The target was an anti-sigma regulatory factor (Ser/Thr protein kinase) from Nonomuraea.

Target sequence: MGLLKVDFDESCLVRTRHAVLACARAQGVTGERLGDFLSAVNECLVNAVEHGGGRGRLRLWREDGPEGGRLVCEIADDGDGIPVEVLKRESLPAASAPGGRGIWLMRRLSDEVVFLTGPAGTTVRIALKLPAQAGAARTR

Starting binder: MSLGEQARHLIEAYDELIRYQLLLFERKANAKEAEEMAREFKRQFSLDDPVVRRYLRDLREEIEYAKRREAEE

The two are predicted to dock like this:
Amino acid sequence: MGLLKVDFDESCLVRTRHAVLACARAQGVTGERLGDFLSAVNECLVNAVEHGGGRGRLRLWREDGPEGGRLVCEIADDGDGIPVEVLKRESLPAASAPGGRGIWLMRRLSDEVVFLTGPAGTTVRIALKLPAQAGAARTR
Amino acid sequence: MSLGEQARHLIEAYDELIRYQLLLFERKANAKEAEEMAREFKRQFSLDDPVVRRYLRDLREEIEYAKRREAEE
């Protein structure tokens, strides 16, 4: 179920973040989880603007399955991609190192993050497990 | 300072900046209050980390958006 589809550049980062935040709240995400989701999305938006050619495309949708609902955000750009060595880091890189601290933070704060990257651009998928519905009592 | 301590400090700095972005979004703080927080943040946290500097810039963008909205109301 599609919730949001936005073409963005630097001029609309605030509006884009607000739209994502409103959608996530409408799906029941609150508190610390909402902040973590905003952080991950914001990192991707900034990366697309600063390193992805100045613009990008965002899609937000809900997936339902036997394990419950998921909120999925996908941010794509047509830049030069993220170097593999940056993506491979598992520990916090030094502050002087080129890149990687934001990716490290994103991975620590998100349930799922997947990068598809190469010379034609980067797509980042961030997923968040949605709260279970309030338990309906089962009679029987 | 160990990498574990650096990681903790980065998360603490980032959490603070995100909290104020949410307060502005929810209209629980106004632009003036957020400006005061941003000044205090700069006194309390190191700005050597480029990620911290970027997210502080993002908070300033949220503040400017809030100023325009408040001027229209």

All structures and binding outcomes here were predicted by a computer model, not measured.

## Mutant 1

L22→R/E62→A altered two of the binder's helices. In helix 1, L22 had rested against target L21 and L34. In helix 3, E62 had touched target V14, formed a salt bridge with R17 and hydrogen-bonded to H18.

The mutant ranked far lower than the start, which remained the working design. The model could not place it reliably. A charge among leucines and the loss of the glutamate's polar bonds were both plausible causes.

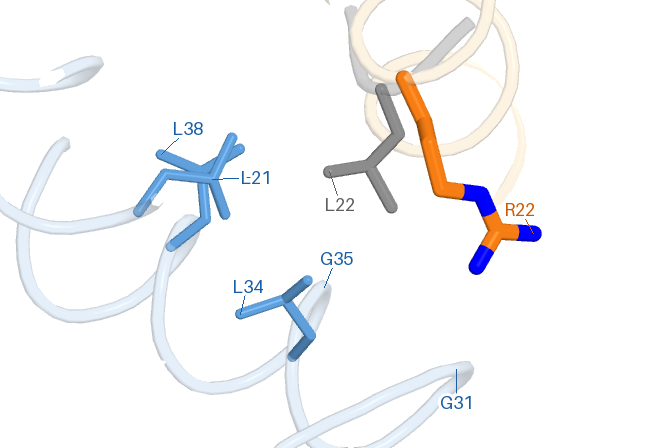
L22→R laid onto the earlier design's pose near target L21 and L34, with the old side chain gray, the new one orange and target residues blue. Each close-up shows one of several predicted models, with close polar atoms joined by dashes; the description keeps to bonds found in a majority of the models.

## Mutant 2

L22→D/D58→Y replaced the leucine beside target L21 and L34, along with an aspartate that had hydrogen-bonded to target N42.

By the model, this pair was less likely to bind, and its position on the target was uncertain. Aspartate may have been costly to bury among nonpolar side chains, or tyrosine too bulky for its site.

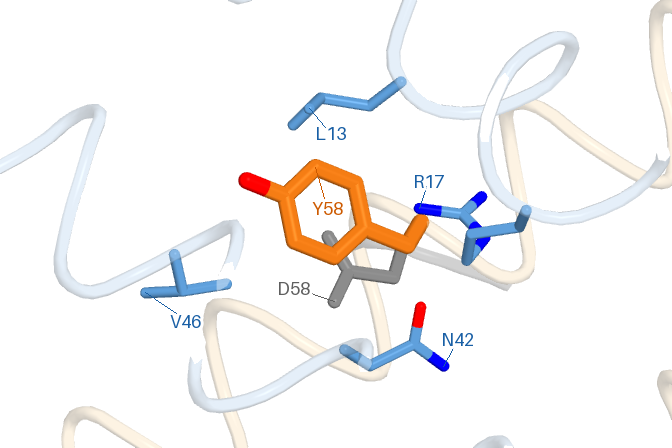
D58→Y near target L13, R17, N42 and V46.

## Mutant 3

E62→K reversed the charge of the glutamate that had met target V14, R17 and H18.

On its own, this mutation ranked far lower, leaving no dependable picture of the complex. Lysine presumably turned an attraction to target R17 into repulsion and lost the bond to H18 as well.

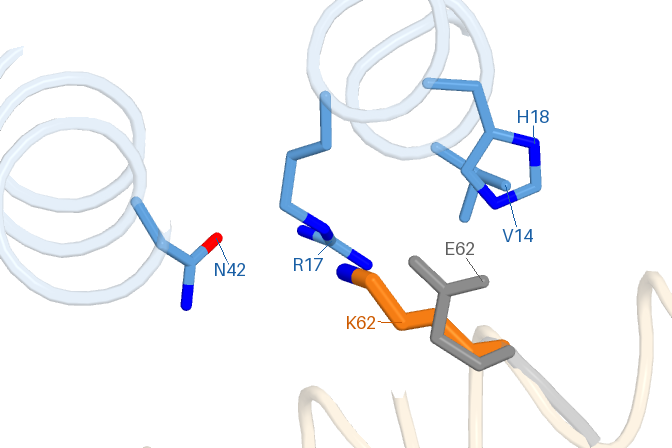
E62→K laid onto the earlier design's pose beside target V14, R17 and H18.

## Mutant 4

D49→Y/R54→H changed two charged binder residues. D49, in a loop, had lain against target R101 in a salt bridge, while R54 had paired with target E43 and touched V46.

Binding became far less likely, by the model, and no trustworthy arrangement emerged. Neither tyrosine nor a mostly neutral histidine would be expected to sustain those salt bridges, though their separate costs were unknown.

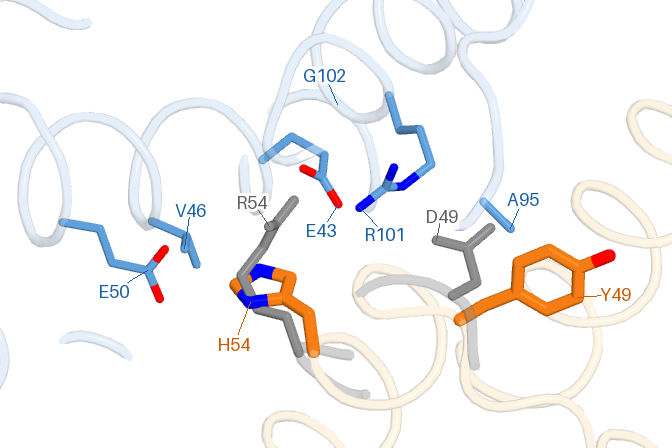
D49→Y/R54→H with target E43, V46 and R101.

## Mutant 5

I11→E/R54→H again replaced the partner of target E43, this time with a change to the isoleucine that had leaned on target W104 and R108.

The result ranked lower and could not be positioned with confidence. Glutamate might in principle have paired with target R108, but it was probably a poor neighbor for the tryptophan ring. The histidine could equally have been responsible.

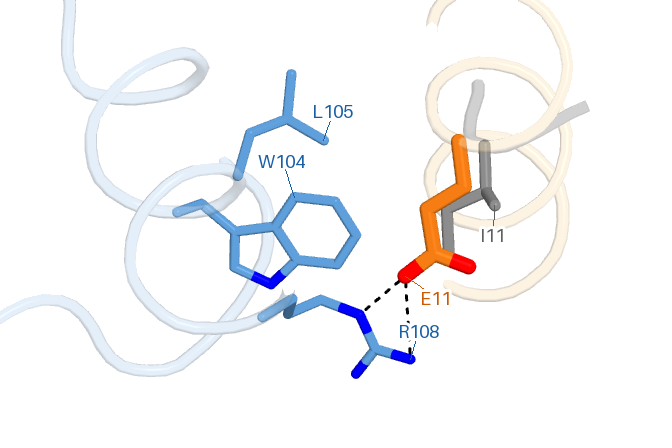
I11→E beside target W104, L105 and R108.

## Mutant 6

L22→V/Y65→A shortened two binder side chains. L22 had reached target L21 and L34, and Y65 had covered target V14 and H18.

The model judged the mutant less likely to bind, so the start was still the working design. The new contacts were uncertain, but both smaller residues would probably have buried less target surface.

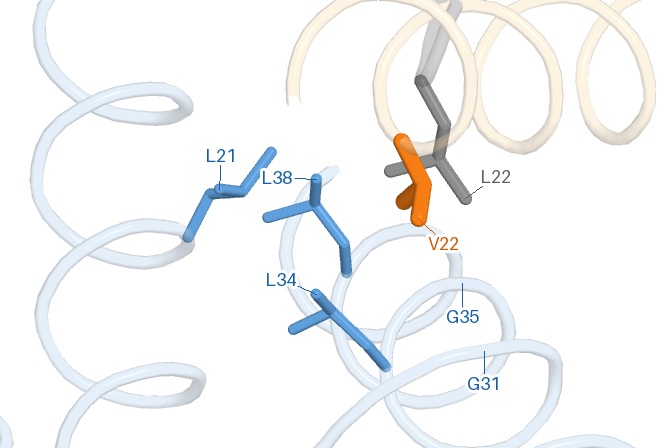
L22→V among target L21, L34 and L38.

## Mutant 7

D15→R reversed a charge on binder helix 1, where the aspartate had sat close to target D36.

This mutant ranked far higher and became the working design. Binder R15 lay along target E32 and formed salt bridges with both E32 and D36, although binder I11 lost contact with target R108. The likely explanation was that one mutation both removed a repulsion and supplied an attraction at an acidic patch.

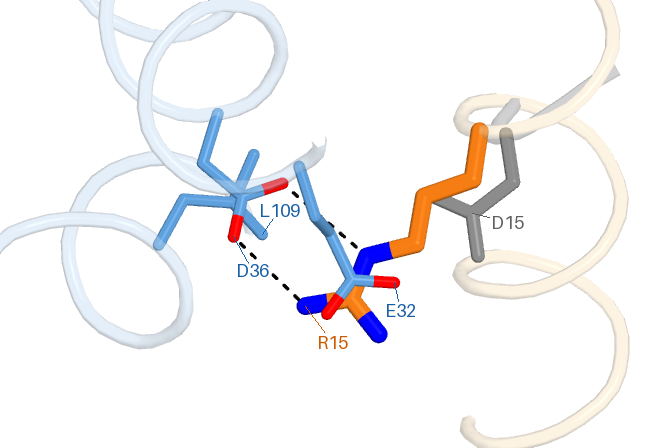
D15→R with target E32, D36 and L109.

## Mutant 8

R15→V/E61→K exchanged the arginine paired with target E32 and D36, and the helix 3 glutamate paired with target R17.

It fell far below the working design in rank, with no reliable placement. Valine offered the acidic patch no charge, and lysine probably faced repulsion from target R17. Either could have driven the drop.

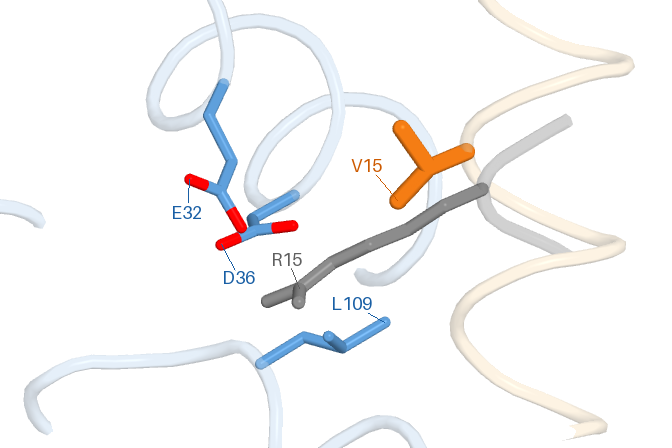
R15→V near target E32 and D36.

## Mutant 9

Y55→Q/D58→V changed neighboring turns of binder helix 3. Y55 had touched target S39 and hydrogen-bonded to it and to E43, while D58 had bonded to target N42.

The pair was more likely to bind, by the model, and both mutations were carried forward alongside R15. Q55 took over the bond to target N42, and V58 settled against target R17. Elsewhere, binder Y14 gained a hydrogen bond to target E43 while losing touch with L109, and binder I11 and Q21 met target R108 and L38, respectively. Valine may have suited the nonpolar stem of the arginine, and glutamine may have freed target E43 for binder Y14, but neither was tested alone.

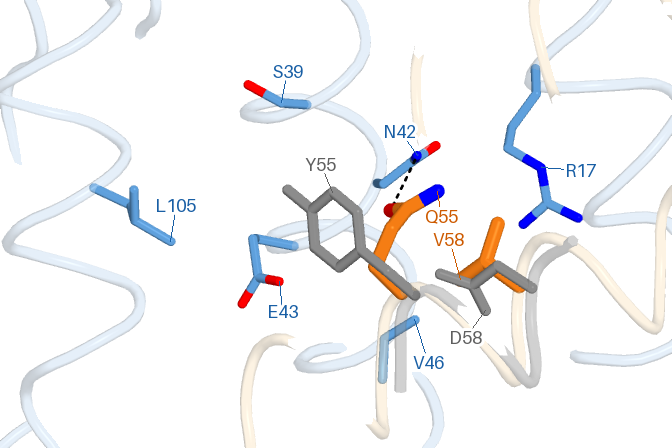
Y55→Q/D58→V among target R17, S39, N42 and E43.

## Mutant 10

Y14→F removed a hydroxyl from binder helix 1. The tyrosine had contacted target S39 and L105, with hydrogen bonds to E43 and the backbone of S39.

The mutant ranked lower. Phenylalanine kept the ring contacts but neither hydrogen bond, and binder Q21 and L22 lost touch with target L38. A new salt bridge from binder E26 to target R25 did not compensate, suggesting that the hydroxyl helped seat the helix.

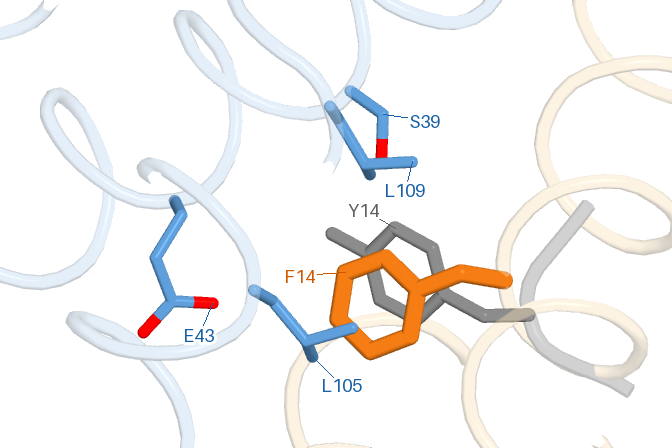
Y14→F beside target S39, E43 and L105.

## Mutant 11

L22→I/E26→A replaced a leucine then contacting target L21, L34 and L38, and a glutamate that only grazed target R25 and L34.

Predicted binding was less likely than for the working design. I22 retained target L21 and L34 but missed L38, and A26 just brushed target R25. Isoleucine branches nearer the backbone and may have fitted less well, although losing the acid near that arginine could also have mattered.

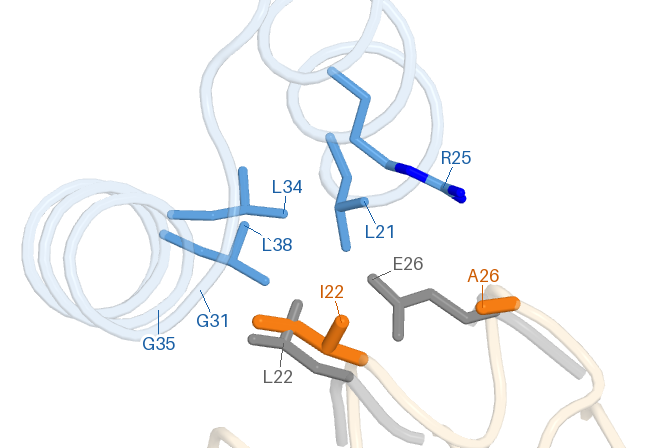
L22→I/E26→A with target L21, R25, L34 and L38.

## Mutant 12

A7→M/F25→W enlarged residues at opposite ends of binder helix 1. A7 had sat against target W104, and F25 among target H18, L21, A22 and R25.

The model ranked this mutant far lower. M7 reached target L92 as well as W104. W25 hydrogen-bonded to target H18 and kept L21, but lost A22 and R25. Binder I18 and Q21 also parted from target L38, so extra bulk at either end may have disturbed the fit along the helix.

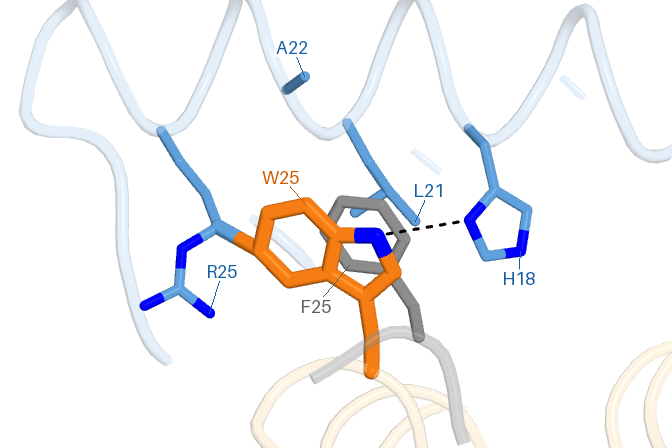
F25→W against target H18, L21, A22 and R25.

## Mutant 13

E61→K/Y65→R added positive charge to binder helix 3, where E61 had paired with target R17 and Y65 had lain over target V14 and H18.

By the model, it was far less likely to bind. K61 found a different salt bridge, to target E10, while R65 kept target V14 but lost H18. The region around target R17 seemed to disfavor positive charge, even with another partner available.

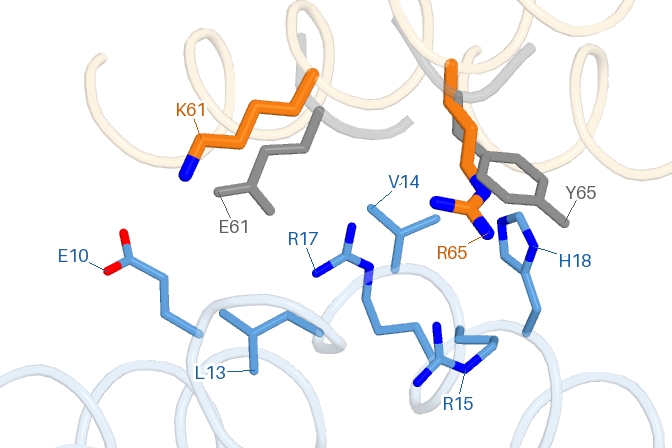
E61→K/Y65→R near target E10, V14, R17 and H18.

## Mutant 14

L10→A trimmed a binder leucine that, in the working design, touched L92 in a target loop.

A lower ranking followed. Alanine made no lasting contact with the target, and although binder E26 gained a salt bridge to target R25, the lost hydrophobic contact probably counted for more.

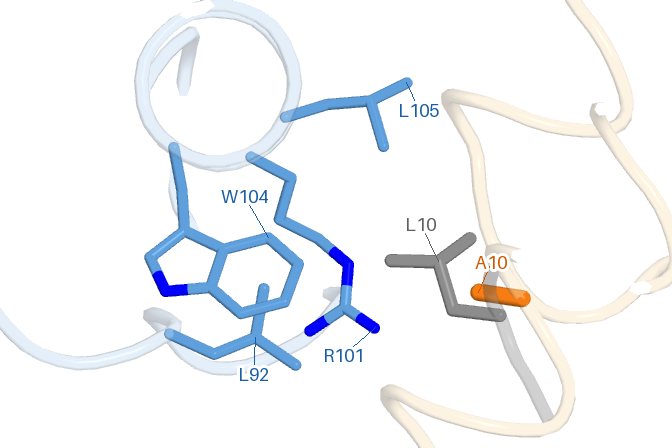
L10→A near target L92, W104 and L105.

## Mutant 15

L10→W/F25→R enlarged the residue beside target L92 and replaced the ring nestled among target H18, L21, A22 and R25.

This combination ranked far lower, and the model settled on no convincing complex. Arginine would have brought like charge toward target R25 in a partly nonpolar site, while tryptophan may have crowded the target loop.

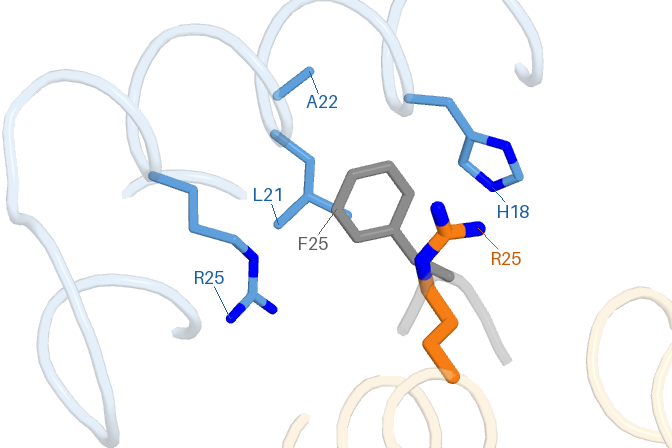
F25→R with target H18, L21, A22 and R25.

## Mutant 16

R15→D/E26→D restored the original aspartate in place of the arginine bridging target E32 and D36, and shortened the glutamate that skimmed target R25 and L34.

The mutant was far less likely to bind, by the model. The binder shifted on the target, and neither aspartate held a steady contact. Given mutant 7, renewed repulsion at the acidic patch was probably the main cause.

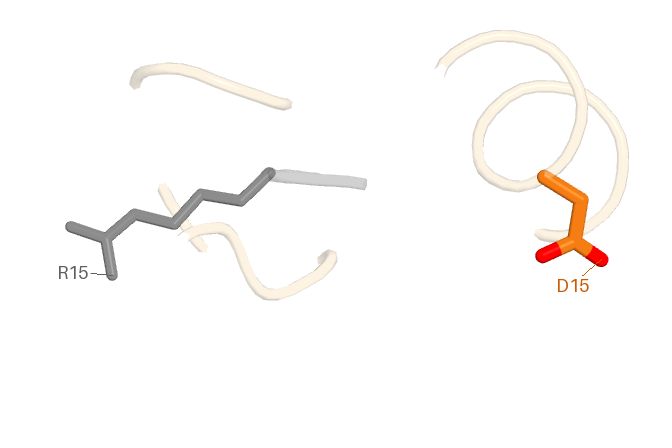
R15→D with the old binder laid onto the new pose and no target residue close enough to be drawn.

## Mutant 17

A7→L/E62→Y put larger side chains where the binder's alanine had met target W104 and its glutamate had engaged target V14, R17 and H18.

It ranked far below the working design, with its placement unresolved. As in mutants 1 and 3, losing the glutamate was a likely cause, though leucine may also have crowded target W104.

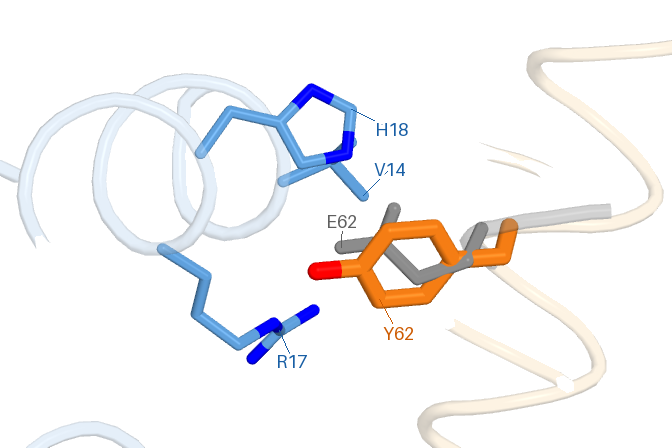
E62→Y beside target V14, R17 and H18.

## Mutant 18

I11→Y/Y65→M replaced the isoleucine against target W104 and R108, and the tyrosine over target V14 and H18.

The model made binding far less likely. Y11 touched target L109 instead of its former partners, whereas M65 kept the tyrosine's neighbors. Binder Q21 also lost its contacts with target L38 and N42. The departure from target W104 hinted at a poor fit for Y11, but a cost from methionine could not be excluded.

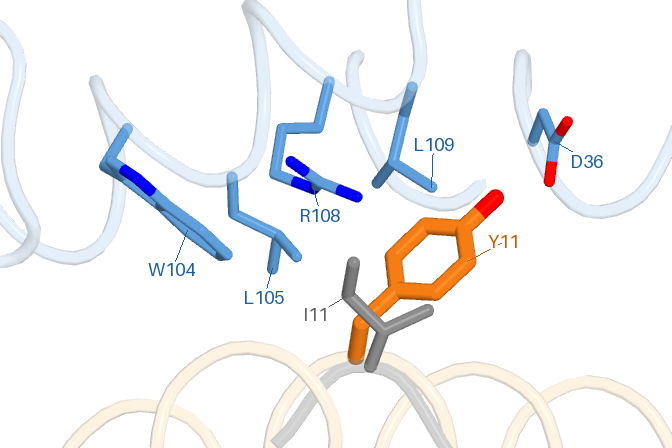
I11→Y among target W104, R108 and L109.

## Mutant 19

I18→A/E72→A shortened a helix 1 isoleucine that had contacted target G35, L38 and S39, and a glutamate near the binder's end with no stable target contact.

The mutant ranked higher and became the working design. A18 touched only target G35, and A72 remained clear of the target. Binder I11 and Y14 gained target L109, with I11 giving up R108. Binder L22 traded target L38 for G35, and binder Q55 lost its bond to target N42. The smaller side chain at position 18 may have let the helix settle more snugly, although the contacts could not explain any contribution from E72→A.

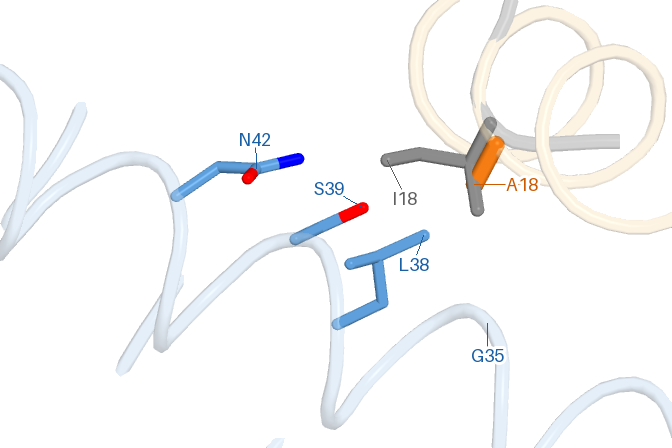
I18→A facing target G35, L38 and S39.

## The best design

Mutant 19 was the best overall. It carried D15→R/I18→A/Y55→Q/D58→V/E72→A, ranked far higher than the start and had a confidently predicted interface.

Final binder: MSLGEQARHLIEAYRELARYQLLLFERKANAKEAEEMAREFKRQFSLDDPVVRRQLRVLREEIEYAKRREAAE

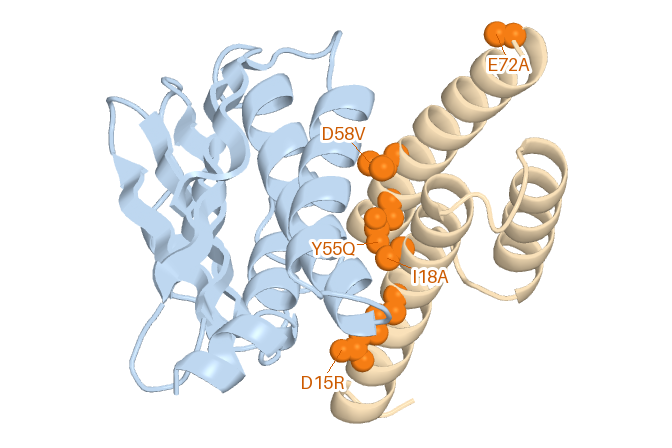
The whole final complex, with the target pale blue, the binder pale orange and side chains that differ from the start shown as orange spheres.

## What the target wanted

The predictions favored charges matched to each part of the target. The clearest cases were arginine at binder position 15, facing target E32 and D36, and glutamate at 62, facing target R17 and H18. Paired mutations also supported keeping binder D49, R54 and E61 opposite target R101, E43 and R17, respectively.

Along binder helix 1, the model preferred leucine at 10 for target L92, and tyrosine at 14, whose ring met target L105 while its hydroxyl could bond to E43. On the less direct evidence of double mutants, it favored alanine at 7 and 18, isoleucine at 11 against target W104, and leucine at 22 and phenylalanine at 25 around target L21. On helix 3 it favored glutamine at 55 together with valine at 58, and tyrosine at 65 over target V14 and H18.

The changes to avoid, by these predictions, were an acid facing target D36, positive charge near target R17, charged residues at the nonpolar contacts, and extra bulk at binder positions 7, 10, 11 and 25. A new hydrogen bond or salt bridge was not enough when the surrounding fit was lost.